# Side-chain changes at a nanobody interface with (R)-2-hydroxyglutarate dehydrogenase

A protein surface built largely from loops, with nonpolar and charged side chains close together, poses a problem of balance: a binder must displace water without leaving buried polar groups unpaired. The site considered here, on (R)-2-hydroxyglutarate dehydrogenase (hgdH) from Acidaminococcus fermentans, is such a surface, and the binder is a 121-residue nanobody. All structures and binding effects are computed rather than measured, and may be mistaken.

Target sequence: MKVLCYGVRDVELPIFEACNKEFGYDIKCVPDYLNTKETAEMAAGFDAVILRGNCFANKQNLDIYKKLGVKYILTRTAGTDHIDKEYAKELGFPMAFVPRYSPNAIAELAVTQAMMLLRHTAYTTSRTAKKNFKVDAFMFSKEVRNCTVGVVGLGRIGRVAAQIFHGMGATVIGEDVFEIKGIEDYCTQVSLDEVLEKSDIITIHAPYIKENGAVVTRDFLKKMKDGAILVNCARGQLVDTEAVIEAVESGKLGGYGCDVLDGEASVFGKDLEGQKLENPLFEKLVDLYPRVLITPHLGSYTDEAVKNMVEVSYQNLKDLAETGDCPNKIK

Starting nanobody: QLQLVESGGGLVQPGGSLRLSCAASGFTFSSYAMAWVRQPHGKGLEYIATISYSGSTTYYSDSVKGRFTISRDNAKNTLYLQMNSLKPEDTAMYYCARTIYEDSGKTYDYKGQGTQVTVSS

This is the structural model for those sequences.
Amino acid sequence: MKVLCYGVRDVELPIFEACNKEFGYDIKCVPDYLNTKETAEMAAGFDAVILRGNCFANKQNLDIYKKLGVKYILTRTAGTDHIDKEYAKELGFPMAFVPRYSPNAIAELAVTQAMMLLRHTAYTTSRTAKKNFKVDAFMFSKEVRNCTVGVVGLGRIGRVAAQIFHGMGATVIGEDVFEIKGIEDYCTQVSLDEVLEKSDIITIHAPYIKENGAVVTRDFLKKMKDGAILVNCARGQLVDTEAVIEAVESGKLGGYGCDVLDGEASVFGKDLEGQKLENPLFEKLVDLYPRVLITPHLGSYTDEAVKNMVEVSYQNLKDLAETGDCPNKIK
Amino acid sequence: QLQLVESGGGLVQPGGSLRLSCAASGFTFSSYAMAWVRQPHGKGLEYIATISYSGSTTYYSDSVKGRFTISRDNAKNTLYLQMNSLKPEDTAMYYCARTIYEDSGKTYDYKGQGTQVTVSS
């Protein structure tokens, strides 16, 4: 079976090859995204494609795939909005995605941002990069073992974050809308109000549920301890960005870290150095560095996350080809 | 057997109040987040409110915020919806639902048979 893999970066190539040893596909990895007629035509002679989020399986490209004899459409992403699912079904394409890939990758990034804010390493290292080695009062820190860490959302990722902070010596409390069993050794499940009242660091790992709206609101922030740290590596829509900016400016938040922004597509993946950002809230967030830390959606950009995305995509293809179905089929 | 049984619906005048109840059985009610959803005649399901397993956290749709209150009594395995300042637009079949969050986007894994609320002069 011949498989064309789009949007593959050089550092990922060894992972694609290693994962293929158990499957034996004839793979071709290209750095190009599926975004033009020409890149769709690259699939000539291939049975299947593996897409990324910047690949657009729109009507034009799906028509080209149908004409070329492509049989299977896979995406190594949790999101599927880049695929015209209705039209792909009409053309008879079975499709599959990767719903989960590495809770540790996301949790580690959240812990990293929290610790950078707690220990002021972005502030300090930005100064030493300019040859200023003077120690000042803003560098004075609380040790994490003397902190209470609040985890909002105790799913797979939140539990890993809780375990890491517990291993660092923190008191860990957490909130979830479900009762979570089996966490007692590293986390005490409490109410959201108790998380807000007691936590020196809050990390968000809840899913975004459109009906519920944002979790981090002005009321949420008001109830937090003065000078507390907030981190969001989950979904940008969980946070009222304007409310967070206000809280950092007033000193209510001592720091804010994120790997996601609501509307992030306007900036993430782009080199905008020297330019004013079109979104004024993002301009303000950038201006708050080093009290605000922004990583550009890097949570899944790790060796283990890529390995799992690729392995699950290869397995999805095998299942679709052998049975016509798979657990991760796009319905 | 998992069951959700809604009650307390009826006919009420605009500005009036109703309290809906949902009796749960066949699962550990106190471990699950619960929701109310409604279906106006000839339309799709509309989200109303969610409550966490302990009752400590609640969420509301914009259309009912400030007028409706979701609550639960875990000792009685019962979910409630207090509806105040009712409007004709609130006329619908109201359902109690058990919440589940899946990567596939499915939000509820079980919904009761519903209770009708009609707001009319």

Numbering runs sequentially along each chain and follows no antibody scheme. Changes are always in the binder, and target residues are identified as such. Each trial is compared with the parent, the best design up to that point.

## The first and second binding loops

Trial 1 changes Ala33 to Val and Glu102 to Val. Ala33, in the first binding loop, rests against target Val177 and Phe178, while Glu102, in the third, has no stable contact. The variant is predicted to bind far worse. It has no reliable binding pose. A branched side chain may crowd position 33, although the changes are not tested separately.

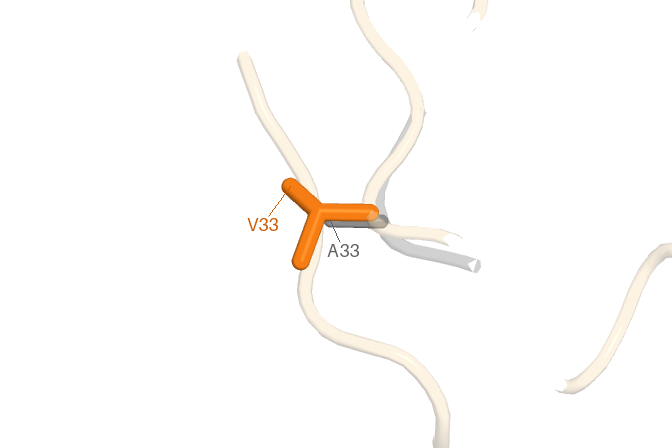
Ala33 to Val, with the parent overlaid on the new pose; close-ups show old side chains in gray, new ones in orange and target residues in blue, though none is near enough here. Dashes in these pictures mark polar contacts in a single prediction; the text counts only contacts that most of the models share.

Trial 2 changes Ser56 to Asp, Thr57 to Lys and the noncontacting Glu102 to Val. In the second loop, Ser56 grazes target Ser191, and Thr57 grazes target Glu175 and Leu192. Modelled binding is greatly reduced. The binder cannot be placed with confidence, so the contacts offer no explanation.

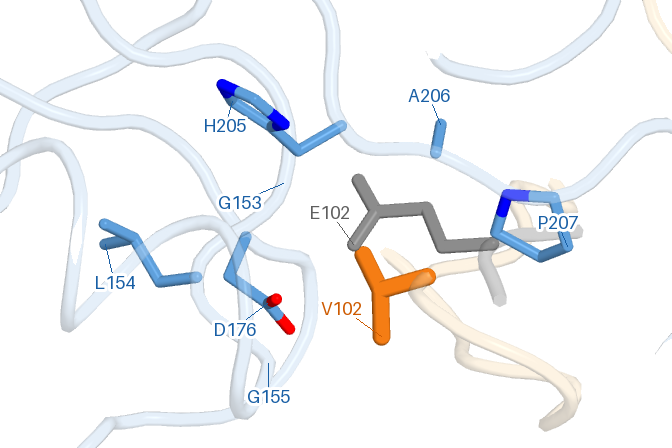
Glu102 to Val, with the parent overlaid on the new pose, near target Leu154, Asp176 and Pro207.

## The third loop and target Phe178

Trial 3 changes Thr99 to Val, Glu102 to Val and Lys106 to Leu. Of these, only Thr99 reaches the target, brushing its Phe178. Relative to the parent, the predicted association is essentially unaltered. Val99 keeps that light contact and Leu106 meets target Ile209, an addition apparently too small to matter.

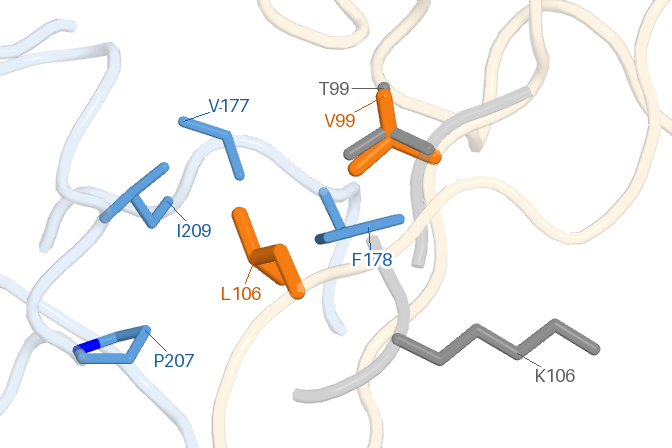
Lys106 to Leu and Thr99 to Val, with the parent overlaid on the new pose, beside target Phe178 and Ile209.

Trial 4 changes Tyr101 to Arg, Glu102 to Val and Lys106 to Trp. Tyr101 lies against target Val177, Phe178, Pro207 and Ile209, whereas the other two lack lasting contacts. The set is computed to enhance affinity and becomes the parent. Arg101 forms a salt bridge with target Asp176 while still touching target Phe178, and Trp106 covers target Val177, Phe178 and Ile209. Binder Tyr32 loses its contact with target Phe178. The gain plausibly comes from pairing a charge while the indole takes over much of the nonpolar surface.

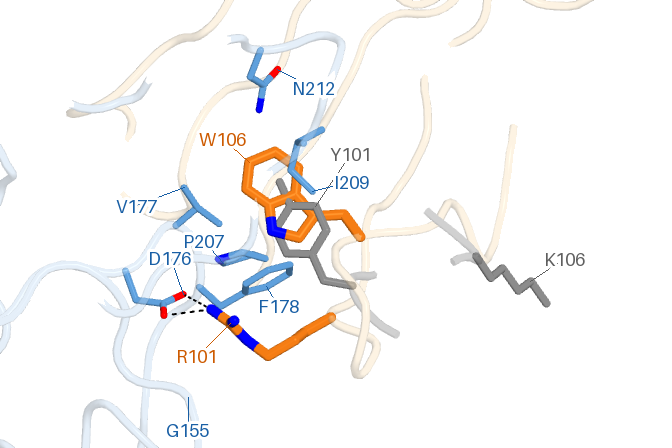
Tyr101 to Arg and Lys106 to Trp, with target Asp176, Val177, Phe178 and Ile209.

Trial 5 changes Thr99 to Asp, Arg101 to Tyr and Trp106 to Arg. All three parent residues touch target Phe178, and Arg101 also pairs with target Asp176. The combination is a large predicted loss for binding. No dependable pose emerges, perhaps because two charges are introduced beside a nonpolar patch as the salt bridge is removed.

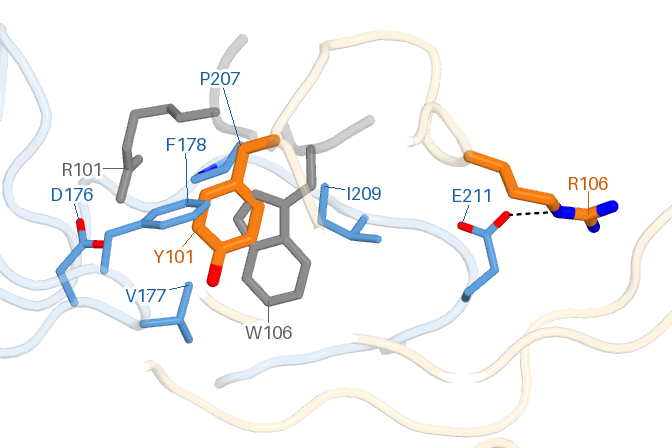
Arg101 to Tyr and Trp106 to Arg, with the parent overlaid on the new pose, near target Asp176, Phe178 and Ile209.

## The second and third loops around target Val177

Trial 6 changes Tyr53 to Trp, Arg101 to Tyr and Trp106 to Lys. Tyr53 makes a backbone hydrogen bond with target Val177 and lies along target Phe178, Glu179 and Gln189. Arg101 holds the salt bridge, and Trp106 covers the nonpolar patch. The modelled interface binds far worse, and its geometry is uncertain. Because the starting design accommodates Tyr101 and Lys106, suspicion falls on the larger ring at position 53.

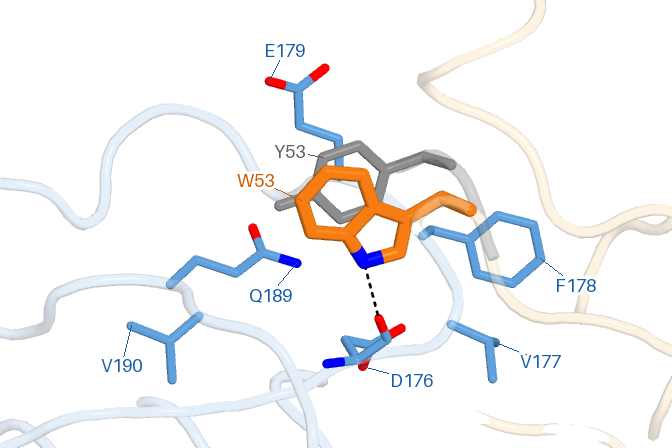
Tyr53 to Trp, with target Val177, Phe178, Glu179 and Gln189.

Trial 7 changes Thr99 to Tyr, Arg101 to Leu and Asp103 to Tyr. Thr99 touches target Phe178, Arg101 pairs with target Asp176, and Asp103 pairs with target Arg100 beside target Pro99. Predicted binding falls sharply, with no credible placement of the binder. Removing two salt bridges at once is a possible cause.

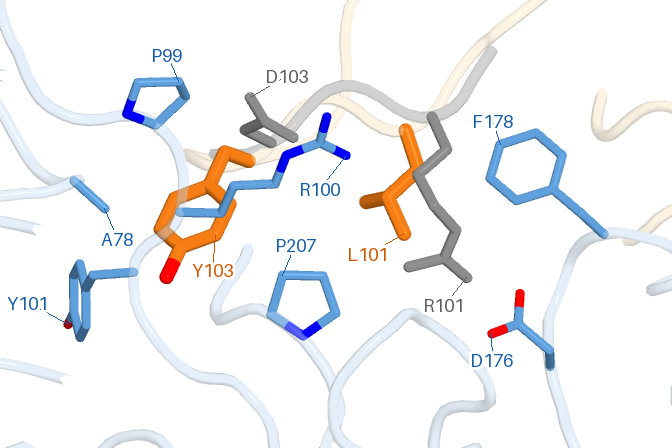
Asp103 to Tyr and Arg101 to Leu, with target Pro99, Arg100, Asp176 and Phe178.

Trial 8 changes Ser52 to Ile, Tyr53 to Arg and Tyr59 to Gln. Ser52 contacts target Val177, Tyr53 follows target residues 177 to 179, and Tyr59 meets target Asn212. Relative to the parent, the computed association is much weaker. The pose is unresolved, but stripping two aromatic rings from the second loop while enlarging a small residue may spoil its fit.

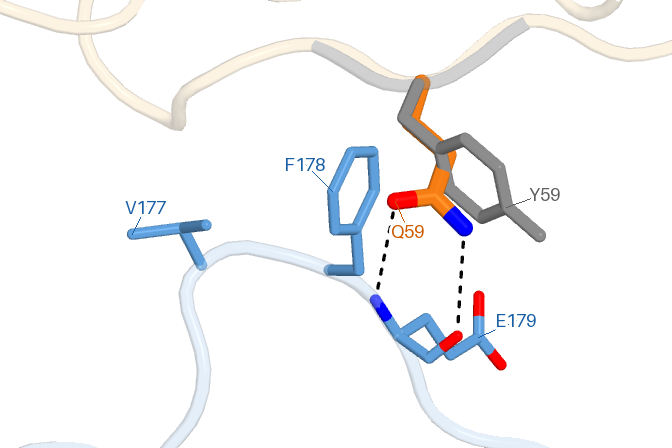
Tyr59 to Gln, with the parent overlaid on the new pose, near target Val177, Phe178 and Glu179.

Trial 9 changes Arg101 to Trp and Trp106 to Lys, replacing the partner of target Asp176 and the ring over target Val177, Phe178 and Ile209. The pair is predicted to be strongly affinity-reducing and yields no trustworthy pose. An indole at position 101 apparently cannot stand in for both interactions.

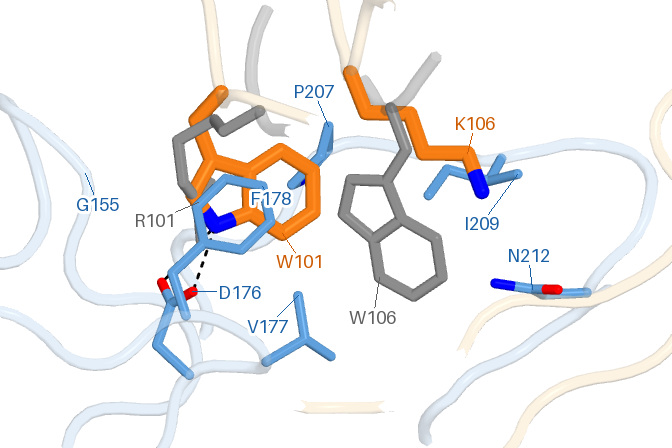
Arg101 to Trp and Trp106 to Lys, with target Asp176, Val177, Phe178 and Ile209.

## The surface around target Glu175, Asp176 and Asn212

Trial 10 changes Thr57 to Arg, Tyr59 to Phe, Arg101 to Tyr, Val102 to Glu and Trp106 to Leu. Thr57 skims target Glu175 and Leu192, Tyr59 meets target Asn212, and Val102 has no partner. Arg101 and Trp106 engage target Asp176 and the nonpolar patch, respectively. The set is a slight predicted gain for binding and is carried forward.

Arg57 now forms a salt bridge with target Glu175 and lies against target Leu192, while Phe59 adds a contact with target Val177. Tyr101 hydrogen-bonds to target Asp176, and Leu106 touches target Phe178 and Ile209. Gains in the second loop may just outweigh concessions in the third.

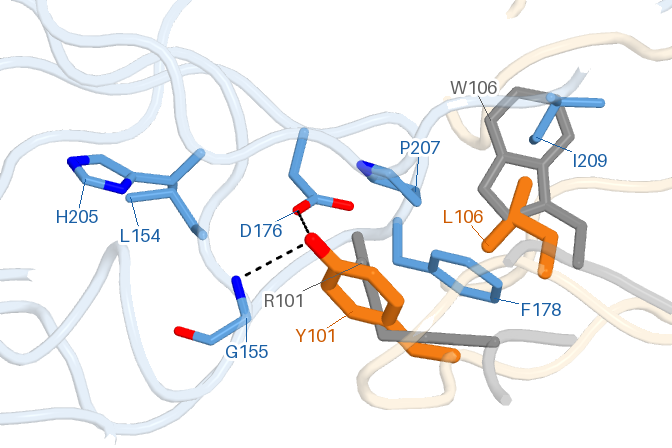
Arg101 to Tyr and Trp106 to Leu, with target Asp176, Phe178, Pro207 and Ile209.

Trial 11 changes Tyr101 to Arg, the noncontacting Glu102 to Val, and Leu106 to Trp. Tyr101 touches target Asp176, Phe178 and Pro207, and Leu106 touches target Phe178 and Ile209. This variant is predicted to bind better and becomes the parent. The salt bridge to target Asp176 returns and Trp106 reaches target Val177, probably repeating the benefit seen in trial 4. The design differs from that earlier parent only by Arg57 and Phe59, which supports their joint value.

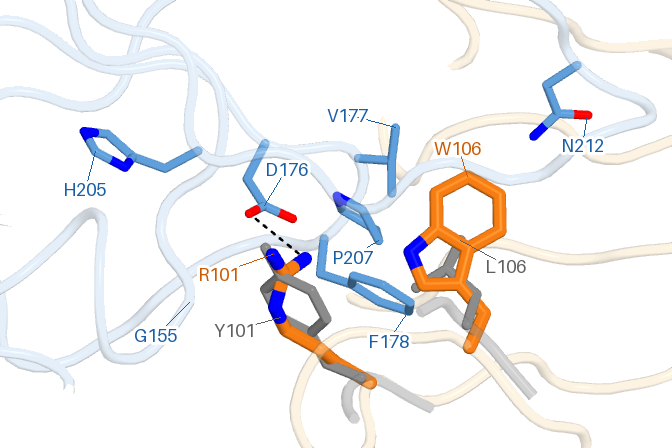
Tyr101 to Arg and Leu106 to Trp, with target Asp176, Val177 and Phe178.

Trial 12 changes Ser56 to Thr, Phe59 to Trp, Arg98 to Lys, Val102 to Thr and Ser104 to Glu. Only Phe59 has persistent contacts, with target Val177 and Asn212. Computed binding improves, and all five changes are kept. Trp59 retains both partners, and Glu104 lightly touches several target residues, including Ala78 and Phe97. Binder Tyr32 gains a contact with target Phe178 as Trp106 leaves target Val177. The broader ring at position 59 may bury more surface, but no single change can be credited.

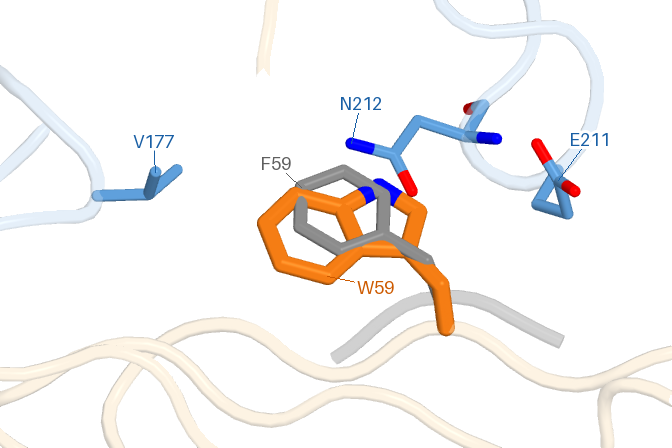
Phe59 to Trp, with target Val177, Glu211 and Asn212.

## The base and tip of the third loop

Trial 13 changes only Thr99 to Trp, at a position touching target Phe178. The modelled association is about the same as the parent's, and Thr99 stays. Trp99 touches the same ring, while Arg101 shifts from it toward target Gly155 and the like-charged target Arg159. That shift may offset any extra packing.

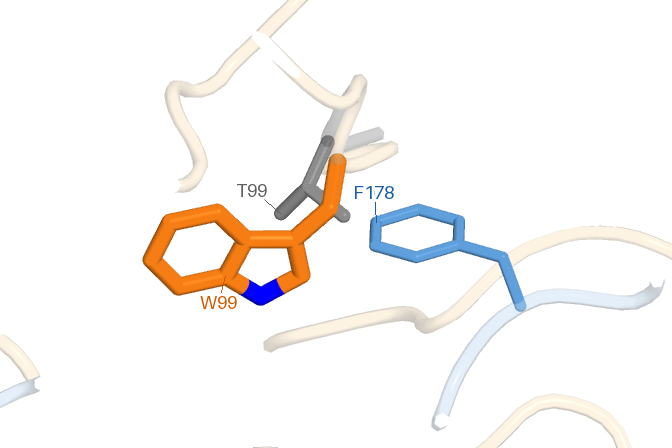
Thr99 to Trp, with target Phe178.

Trial 14 changes Lys98 to Arg, Asp103 to Pro and Trp106 to Tyr. Lys98 has no stable contact, Asp103 forms salt bridges with target Arg100 and Arg156, and Trp106 covers target Phe178 and Ile209. The set is predicted to be roughly affinity-neutral and is not retained. Pro103 only grazes target Pro99 and Arg100, whereas Tyr106 spans target Val177, Phe178, Pro207 and Ile209. Wider nonpolar contact may balance the lost charge pairs.

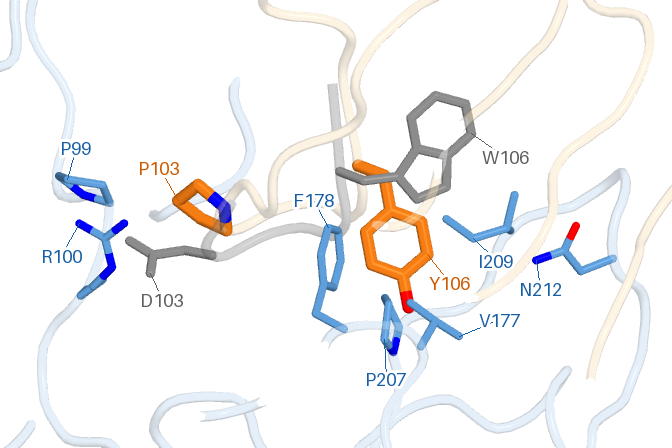
Trp106 to Tyr and Asp103 to Pro, with target Pro99, Arg100, Phe178 and Pro207.

Trial 15 changes Lys87 to Arg, Asp103 to Pro and Trp106 to Tyr. Lys87 is a framework residue without target contact, Asp103 again pairs with the two target arginines, and Trp106 covers the nonpolar patch. The result is a slight computed gain for binding and becomes the parent. Pro103 settles against target Pro99, and Tyr106 has the same partners as in trial 14. The two variants differ only at the noncontacting positions 87 and 98, so the contacts do not clearly explain this small advantage.

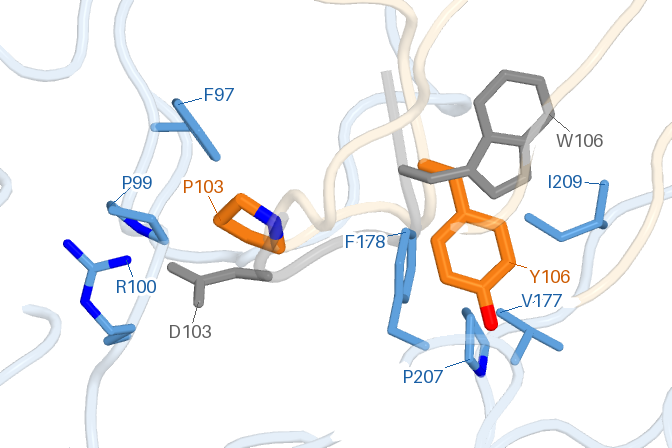
Trp106 to Tyr and Asp103 to Pro, with target Phe97, Pro99, Phe178 and Ile209.

Trial 16 changes only Arg101 to Asn. The arginine lies against target Gly155 and Phe178 and pairs with target Asp176. The variant is expected to bind worse and is set aside. Asn101 still touches target Phe178 but makes no salt bridge, and Glu104 gains a hydrogen bond to target Thr80. This isolated change suggests that arginine's reach and charge matter here.

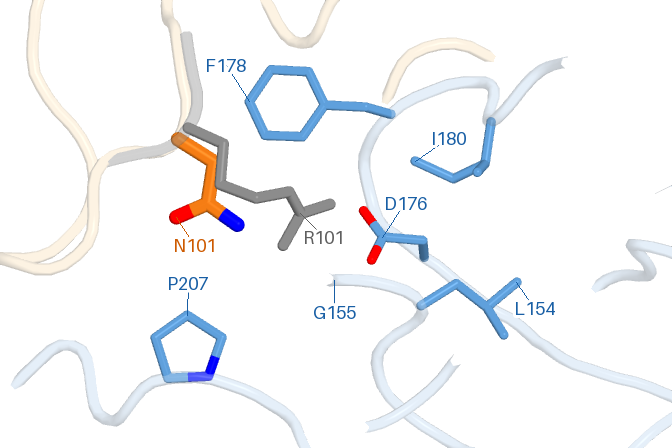
Arg101 to Asn, with target Gly155, Asp176 and Phe178.

Trial 17 changes Thr99, which contacts target Phe178, to Met. Predicted binding is essentially unchanged, and the parent stands. Met99 keeps that contact, Pro103 reaches target Phe97, and Glu104 hydrogen-bonds to target Thr80. Position 99 seems to tolerate larger nonpolar side chains without profiting from them.

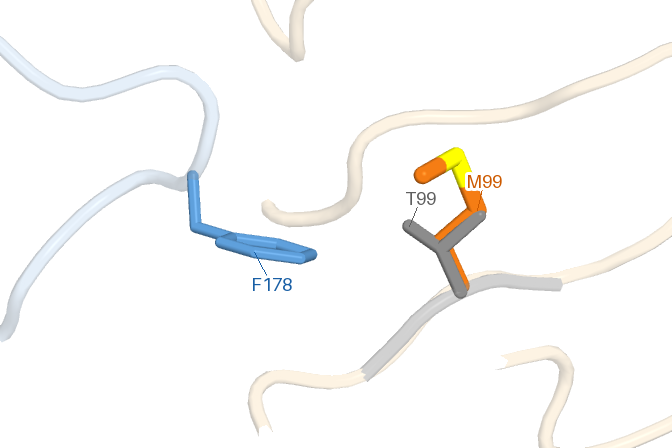
Thr99 to Met, with target Phe178.

## The whole interface

The best design is that of trial 15, which is predicted to bind far better than the starting nanobody, with a confidently modelled interface. It carries the new residues Thr56, Arg57, Trp59, Arg87, Lys98, Arg101, Thr102, Pro103, Glu104 and Tyr106.

Final nanobody: QLQLVESGGGLVQPGGSLRLSCAASGFTFSSYAMAWVRQPHGKGLEYIATISYSGTRTWYSDSVKGRFTISRDNAKNTLYLQMNSLRPEDTAMYYCAKTIRTPEGYTYDYKGQGTQVTVSS

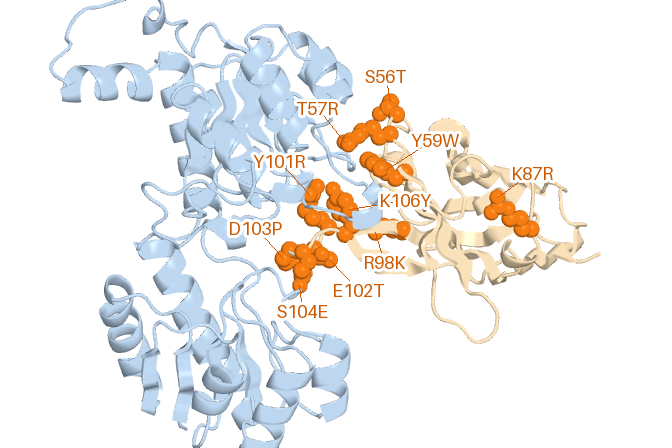
The final complex, with the target in pale blue, the binder in pale orange and side chains that differ from the start as orange spheres.

The predictions favor a binder that surrounds target Val177 and Phe178 with aromatic rings and answers the adjacent acids with long, positive side chains. Tyr32, Tyr53, Trp59 and either Tyr or Trp at position 106 supply the rings. Arg101 pairs with target Asp176 and has the most direct support, while Arg57, tested only alongside other changes, pairs with target Glu175. Backbone hydrogen bonds from Ser31 to target Glu179 and from Tyr53 to target Val177 align the loops. Position 99 accepts Thr, Val, Met or Trp, and position 103 accepts Asp or Pro.

The predictions disfavor a short, neutral residue at position 101. Less certainly, because the evidence comes from combined changes, they also argue against enlarging Ala33 or Ser52, replacing Tyr53, or exchanging the ring at position 106 for a charged side chain.